# Binder substitutions against chemotaxis protein CheW

The target was chemotaxis protein CheW.

Target sequence: MTDEAPLPQSDRRARILDERTRELARRRIGPRAAAAHGEAHLVCSLGRNHVGLPVASVAGVLPAKPCTPVPGAPPAVLGVFGHEGRTATAADLATALGVARAANGDPGGAGVFVMLKGADPRLALRVDSVQTVEPLAASEPAEAMGRDGGSAFAVGYAPLATPSGPAIVTLLDAERLVRSLLSPSPAPGA

Starting binder: SSLREDFREAYREFKENAKEEMEKLRKLLEKMGVSEENIEKTLEKVMKNLYIDFKPEFFKNRAASQ

A model of the two together, with the target as the first chain:
């Protein structure tokens, strides 16, 4: 029966951040843009985080499936699987972004593969789940928000109302993801 | 055409496509810095798994189009 820890403090910080994000979004969005625009994004969950992938960059989704491991590959690379007679490389998006996966210590191995367009060989991103499709536009550029975790591939951030309250969706650059995930990490000293 | 002929033609196409896929995959794994030994082991396993999946997928696709 350990303490539930300082719930009020973390809740206050989250609410303050959400309010600041909304205020910044209002100041940056013109009257027409906020209501009418926003590219459709596939909103995915990674633990308690939300990420958005442009639907135009998504070739499909499928239940996660076993992959052939690639010894010596970068840590985010889960392996290679067959799909529709061709290969695809699966990468764990949470690992690539440096964020926590689902709350279980053992994430259940399941989840969803999101197949990306424009990668050859094909790339699939493992996410915990696919939540919804929403028109979203960046209300804050990635350079202004941060540099660790999701910021390396973020083009911006957008608010989203969820059943548990307001959340921030990190809008991801699919092309940057492909380049980074399918290339070697810089060696030490690069 | 007969089912057997359709399967043989599909299998020939599968083999040609798989060859291209393995070459692309080899180049990607080299770019990732994977050793030649691990590349060859990986490609062998990937190719085997593609073969294992080919026959069931072929028949599933025909059933869906009918």
């Amino acid at each position: 029966m350990t303490d539930e820890a300082p719930l009020p403090q973390s809740d206050r910080r989250a609410r303050i951040l959400d309010e600041r994000t909304r205020e910044l979004a209002r100041r940056r969005i013109g009257p027409r843009a906020a209501a009418a625009h926003g590219e459709a994004h596939l909103v995915c969950s990674l633990g308690r985080n939300h990420v958005g992938l442009p639907v135009a960059s998504v070739a499909g989704v499928l239940p996660a499936k076993p992959c052939t491991p690639v010894p010596g590959a970068p840590p985010a690379v889960l392996g290679v699987f067959g799909h529709e007679g061709r290969t695809a490389t699966a990468a764990d998006l949470a690992t690539a972004l440096g964020v926590a996966r689902a709350a279980n210590g053992d994430p259940g191995g399941a989840g969803v593969f999101v197949m990306l367009k424009g990668a050859d060989p094909r790339l699939a991103l493992r996410v915990d789940s696919v939540q919804t499709v929403e028109p979203l536009a960046a209300s804050e550029p990635a350079e202004a928000m941060g540099r660790d975790g999701g910021s390396a591939f973020a083009v911006g951030y957008a608010p989203l109302a969820t059943p548990s309250g307001p959340a921030i969706v990190t809008l991801l650059d699919a092309e940057r993801l492909v380049r980074s995930l399918l290339s070697p990490s810089p060696a030490p000293g690069a | 055409s007969s089912l057997r002929e359709d399967f043989r033609e599909a299998y020939r196409e599968f083999k040609e496509n798989a060859k291209e896929e393995m070459e692309k995959l080899r180049k990607l794994l080299e770019k990732m810095g994977v050793s030649e030994e691990n590349i060859e082991k990986t490609l062998e396993k990937v190719m085997k798994n593609l073969y294992i999946d080919f026959k069931p997928e072929f028949f599933k696709n025909r059933a869906a189009s009918q």

All structures and binding outcomes here were predicted from modeled interfaces, not measured.

## K31E, M32T and V34K

The first candidate altered the end of the binder's first helix and the adjoining loop. K31 had grazed target L182, S183 and P184, M32 had rested on target P74 and V77, and V34 on target V70 and A73. Carrying these substitutions, the binder was predicted to bind far worse than the starting design, which remained the current lead. It could not be placed reliably on the target. Polar groups probably suited this nonpolar patch poorly, though no single substitution could be blamed.

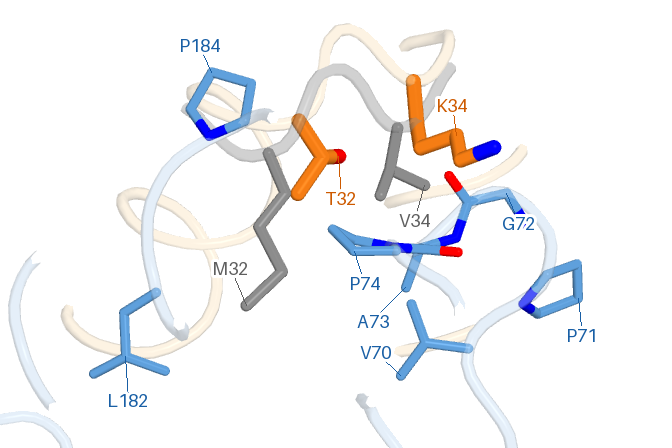
M32T and V34K are overlaid on the earlier pose near target V70, A73 and P74, with old side chains gray, new ones orange and target residues blue. Here and below, any dashes link polar atoms that lie close in one sampled model; some don't hold up in repeat predictions, and the text doesn't count them.

## N49H

N49, in the binder's second helix, had formed a hydrogen bond with target T68. Relative to the current lead, N49H probably bound worse in the model. The histidine only brushed T68, suggesting that its ring could not reproduce the amide's bonding geometry.

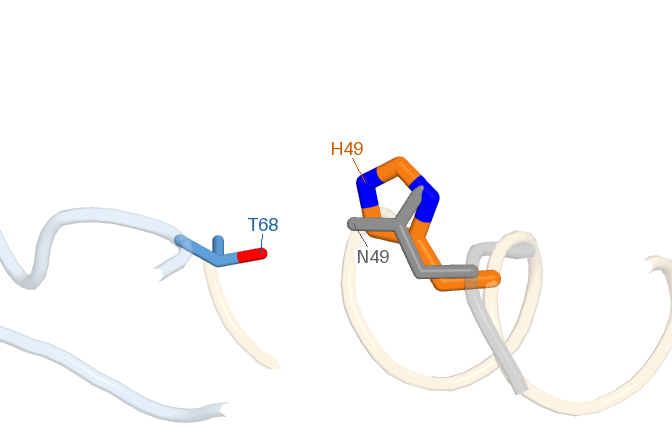
N49H is shown beside target T68.

## L25K

L25, in the first helix, had lain against target V80. In essence, L25K pushed predicted binding sharply downward. The lysine kept that contact and added a hydrogen bond to target T89, but this likely did not repay the cost of placing a charge in sheltered, nonpolar surroundings.

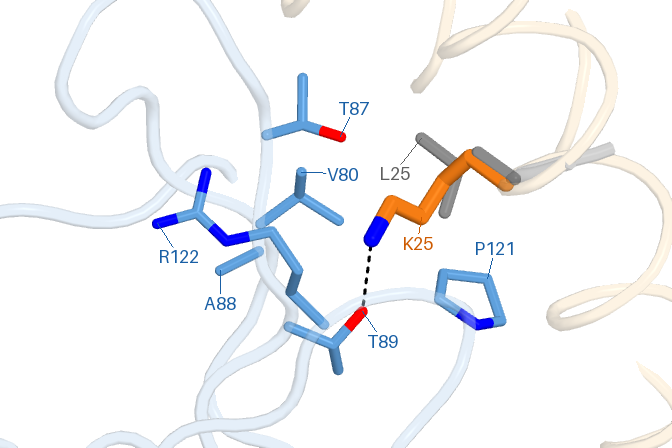
L25K is shown with target V80, T87, T89 and P121.

## L29I, M32N and T42V

Binder L29 and T42, on different helices, had both touched target V70, while M32 covered target P74 and V77. The computed effect of replacing all three was strongly unfavorable, and no dependable bound arrangement emerged. As in the first candidate, a short polar residue at position 32 was a plausible cause, but the other substitutions may have contributed.

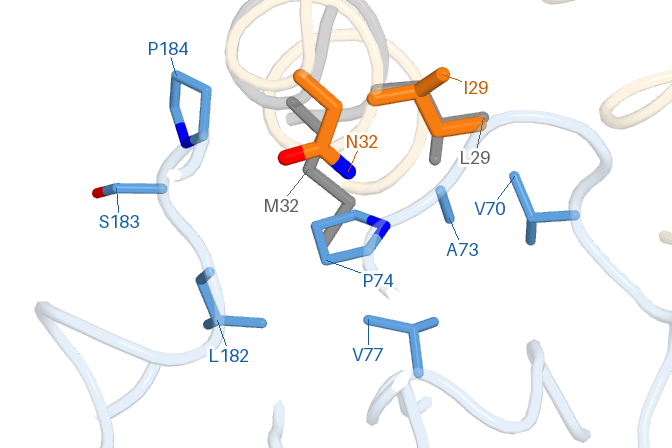
M32N and L29I are overlaid on the earlier pose near target V70, P74 and V77.

## M32W

This candidate changed only M32, the binder's contact with target P74 and V77. Its predicted binding was judged better, and it became the current lead.

The tryptophan kept both contacts, reached target A73 and formed a hydrogen bond with the backbone of target L181. An indole offers a broad nonpolar face with a donor at its edge, which probably suited a hydrophobic patch bordered by backbone carbonyls. Elsewhere, binder L50 gained contact with target G85 and R86, and binder F58 with G85, although the salt bridge from binder E21 to R86 was lost.

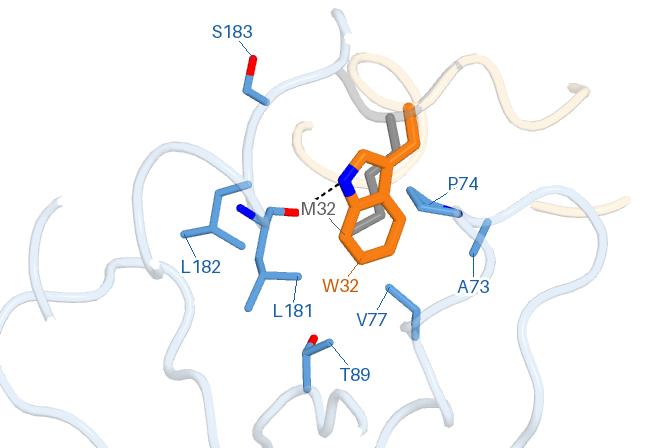
M32W is shown with target A73, P74, V77 and L181.

## V46F, L50H and F58K

In the second helix, V46 had touched target T68 and V80, and L50 had covered target G85, R86 and T87. F58, in the binder's tail, had lain on target E84 and G85. With these substitutions, the binder might well bind less avidly, according to the prediction.

F46 spread over target V80, F81, G82 and T87, and H50 formed hydrogen bonds with target T68 and the G82 backbone. K58, however, found no lasting partner, and binder F59 left target G85. The new contacts apparently did not make up for uncovering that loop.

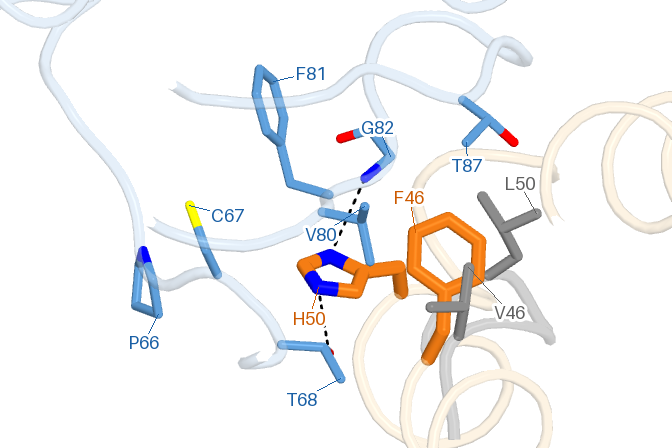
L50H and V46F are shown with target T68, V80, F81, G82 and T87.

## T42M, F58Q and F59Q

Binder T42 had skimmed target P69, V70 and P71, while F58 and F59 together covered target E84 through R86. Carrying the three substitutions, the binder was expected to bind far worse than the current lead. M42 settled against target T68 and V70, but the glutamines hardly reached the E84–G85 loop, and binder N49 lost its hydrogen bond to T68. Glycine leaves the backbone exposed, so flat aromatic rings probably fitted there better than flexible amides.

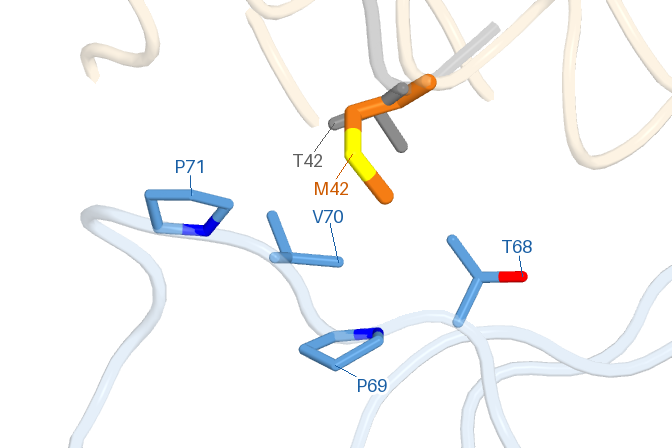
T42M is shown with target T68, P69, V70 and P71.

## L50R

Binder L50 had rested across target G85, R86 and T87. Relative to the current lead, L50R was modeled as probably the weaker binder. The arginine formed hydrogen bonds with T87 and the G85 backbone, but the leucine's packing disappeared and binder F59 lost contact with G85. Nonpolar cover seemed to matter more here than added hydrogen bonds.

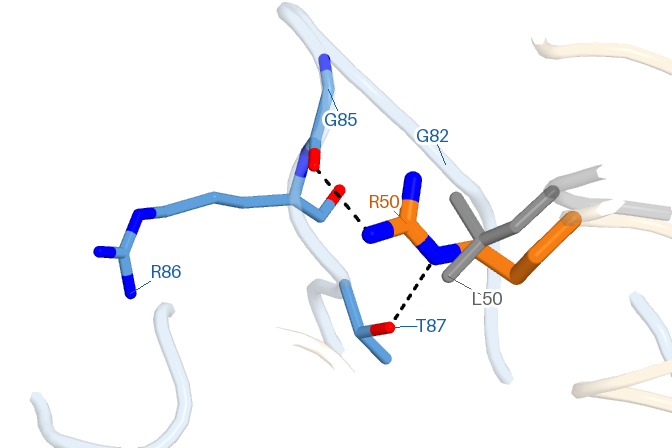
L50R is shown with target G82, G85, R86 and T87.

## F14N, F58L and F59H

All three binder phenylalanines had bordered target G85: F14 lightly from the first helix, and F58 and F59 from the tail, where they also reached target E84 and R86, respectively. Replacing them drove predicted binding steeply downward. None of the new residues held on to the target, although binder F54 came against G85. This again suggested a role for the aromatic cluster, without singling out any ring.

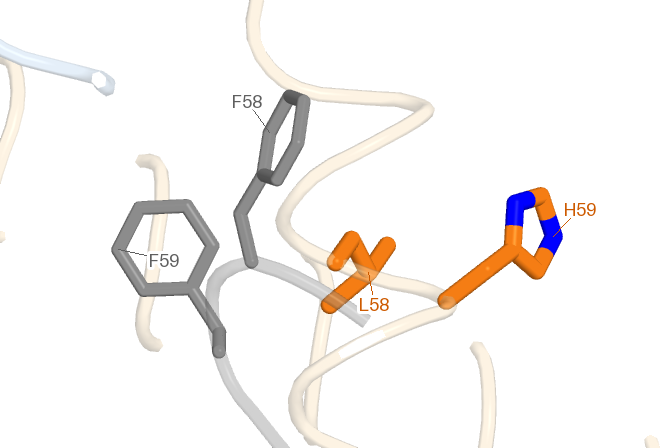
F58L and F59H are shown with the old binder overlaid on the new pose and no target residue near enough to draw.

## N17A, L28F and K45H

Binder N17 had touched target R86, L28 had sat against target P121 and L182, and K45 had lain along target T68. The modeled effect on binding was markedly unfavorable.

A17 lost its contact, F28 kept the leucine's partners, and H45 added a hydrogen bond to T68. Binder K24 also lost its salt bridge to target D120, and W32 its bond to the target L181 backbone. The larger ring at position 28 may have disturbed these neighbors, but its effect was not isolated.

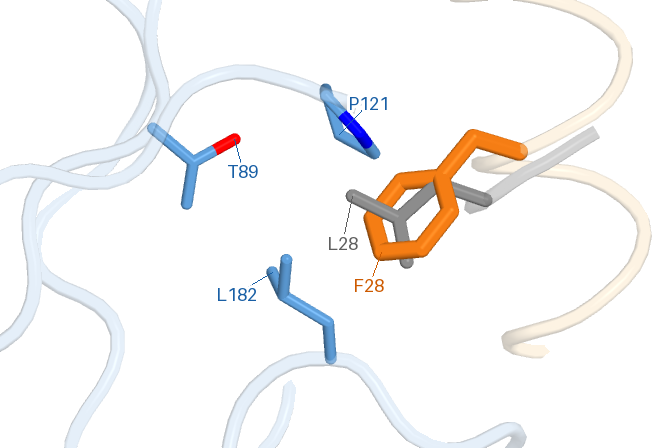
L28F is shown with target T89, P121 and L182.

## N17W

Here N17, the first-helix residue beside target R86, was changed alone. The variant's computed binding was judged far worse than that of the current lead. The tryptophan lay against target G85 and R86, while binder L50 lost contact with G85. Crowding was possible, but the contacts did not clearly explain so large a drop.

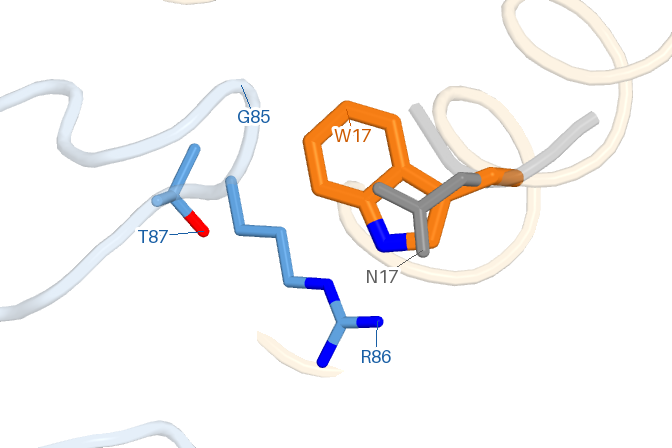
N17W is shown with target G85, R86 and T87.

## N17Y, L28A and N38K

Binder N17 had touched target R86, L28 target P121 and L182, and N38, in the second helix, target P71. With these substitutions, the model suggested, the binder might well bind much less avidly.

Y17 formed hydrogen bonds with target T87, but A28 and K38 made no sustained contact. The binder shifted, and its E21 lost the hydrogen bond to the T87 backbone. Competition from the tyrosine and the loss of the leucine's nonpolar bulk could both have contributed.

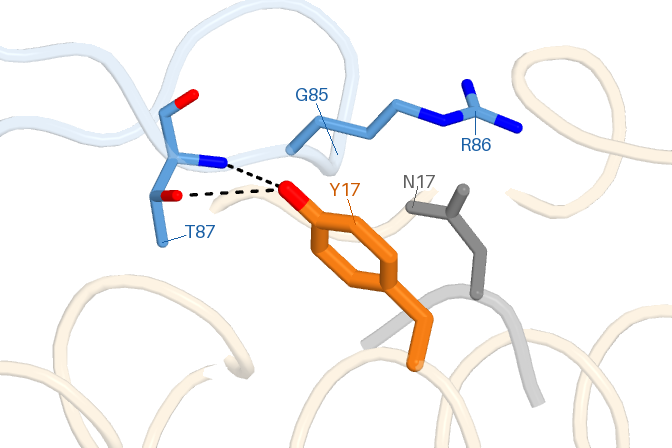
N17Y is shown with target G85, R86 and T87.

## N17Q, E21D and D53E

Binder N17 and E21 had both touched target R86, and E21 had also bonded to the side chain and backbone of target T87. D53, in the second helix, had no regular partner. Carrying these substitutions, the binder was predicted to bind better, and it became the current lead, with W32 retained.

Q17 added a hydrogen bond to R86. D21 formed a salt bridge with R86 and kept the T87 backbone bond, though not the side-chain one. E53 only grazed target K65 and G82. A longer amide and a shorter acid probably fitted the arginine well, but their separate contributions were unknown.

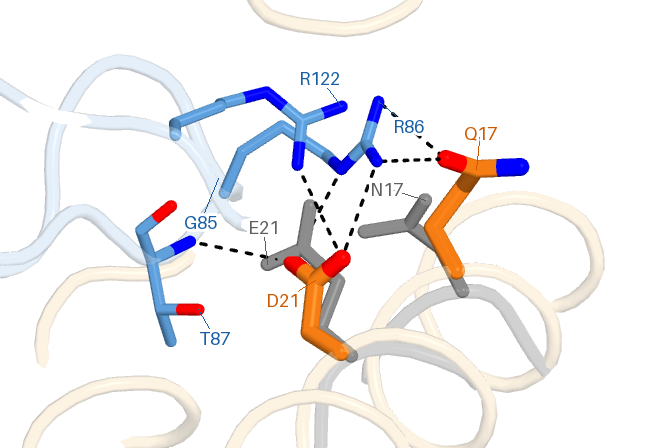
E21D and N17Q are shown with target G85, R86, T87 and R122.

## L25N, K45L and Q66N

Binder L25 had touched target V80 and K45 target T68, while the terminal Q66 had stayed clear of the target. Relative to the current lead, this candidate probably bound about the same in the model, and it was not kept.

N25 exchanged the V80 contact for a hydrogen bond to target T87, L45 still lay on T68, and N66 remained free. Unless K45L masked a loss, position 25 tolerated a small neutral polar residue, suggesting that the trouble with lysine had been its charge or length.

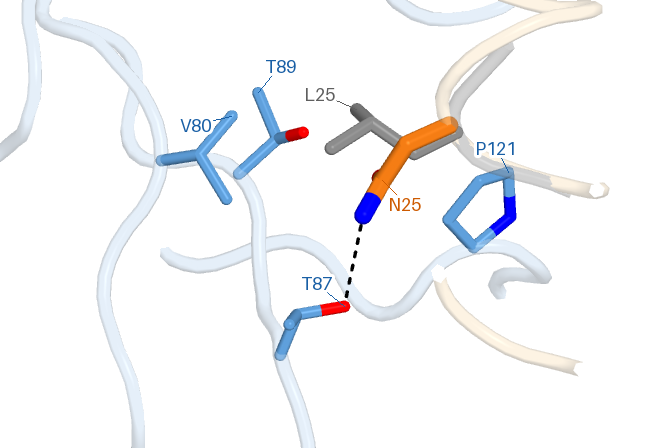
L25N is shown with target V80, T87, T89 and P121.

## N38D

Binder N38 had rested on target P71. N38D left predicted binding essentially unchanged and was not carried forward. The similarly shaped aspartate kept the contact, which evidently depended little on charge.

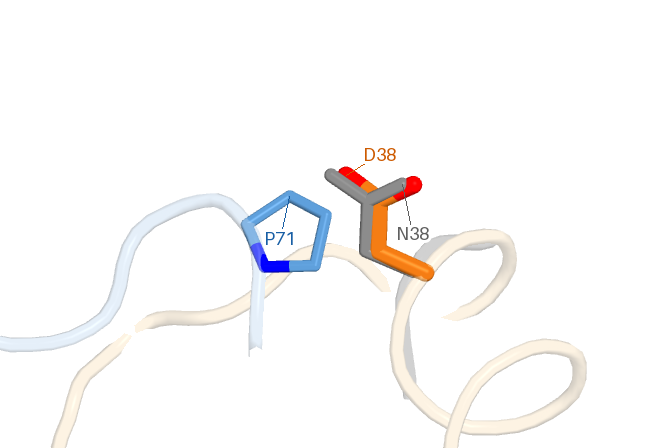
N38D is shown beside target P71.

## L50H

This candidate made L50H alone, replacing the binder leucine that covered target G85, R86 and T87. Its computed effect on binding was unfavorable. The histidine turned toward target F81 and G82 and formed hydrogen bonds with target T68 and the backbones of V80 and G82. As with arginine, new polar contacts apparently could not compensate for the leucine's packing.

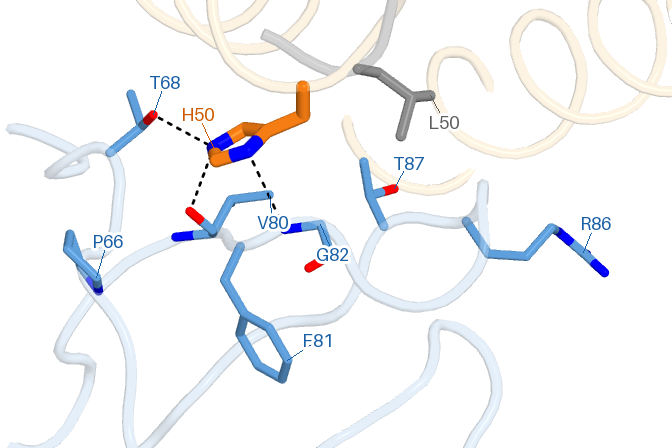
L50H is shown with target T68, V80, F81, G82 and T87.

## R8E, D21E and W32M

Binder R8 had made no persistent target contact, and D21 had engaged target R86 and T87. W32 had covered target A73, P74 and V77 while bonding to the backbones of target L181 and S183. This variant's predicted binding was judged worse, and the current lead stood.

E8 remained unengaged. E21 kept the salt bridge but came near the like charge of target D120. M32 touched target P74, V77 and L182 without the backbone bonds. The result agreed with the earlier gain from tryptophan, although the other substitutions may have shared the cost.

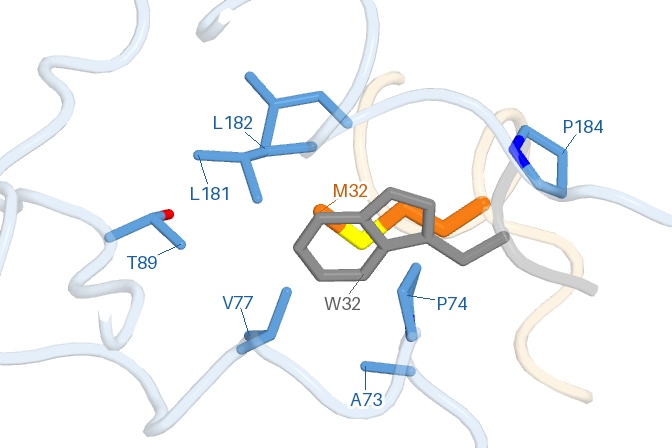
W32M is shown with target A73, P74, V77, L181 and L182.

## The resulting design

The best design carried M32W, N17Q, E21D and D53E. It was predicted to bind far better than the starting binder, with a confidently modeled interface.

Final binder: SSLREDFREAYREFKEQAKEDMEKLRKLLEKWGVSEENIEKTLEKVMKNLYIEFKPEFFKNRAASQ

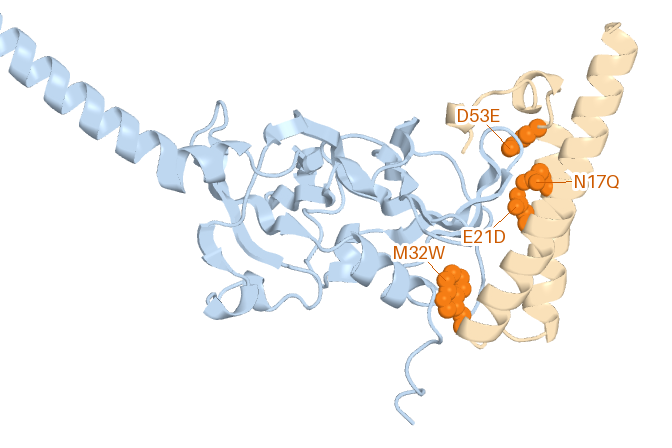
The whole final complex is shown with the target pale blue, the binder pale orange and the side chains that differ from the start as orange spheres.

## What CheW wants from a binder

The predictions favored a nonpolar surface with a few well-placed polar groups. The clearest preference was for tryptophan at binder position 32, covering target A73, P74 and V77 and bonding to nearby backbone. Binder L28, L29, V34 and V46 extended the nonpolar contact over target P121, L182, V70 and V80, although none was tested alone.

Around target G85, the models favored leucine at binder position 50 and, on evidence from combined substitutions, phenylalanines at 58 and 59. Target R86 and T87 were well served by binder Q17 and D21 together. Binder N49 supplied a hydrogen bond to target T68, and K24 a salt bridge to target D120. Binder position 38 accepted either amide or acid.

The predictions disfavored lysine at binder position 25, tryptophan at 17, histidine at 49, and arginine or histidine at 50. Candidates with short polar residues at 32, or without the tail's phenylalanines, also fared poorly. Additional hydrogen bonds alone were an unreliable guide, and the predicted gains came when they were added with the nonpolar packing preserved.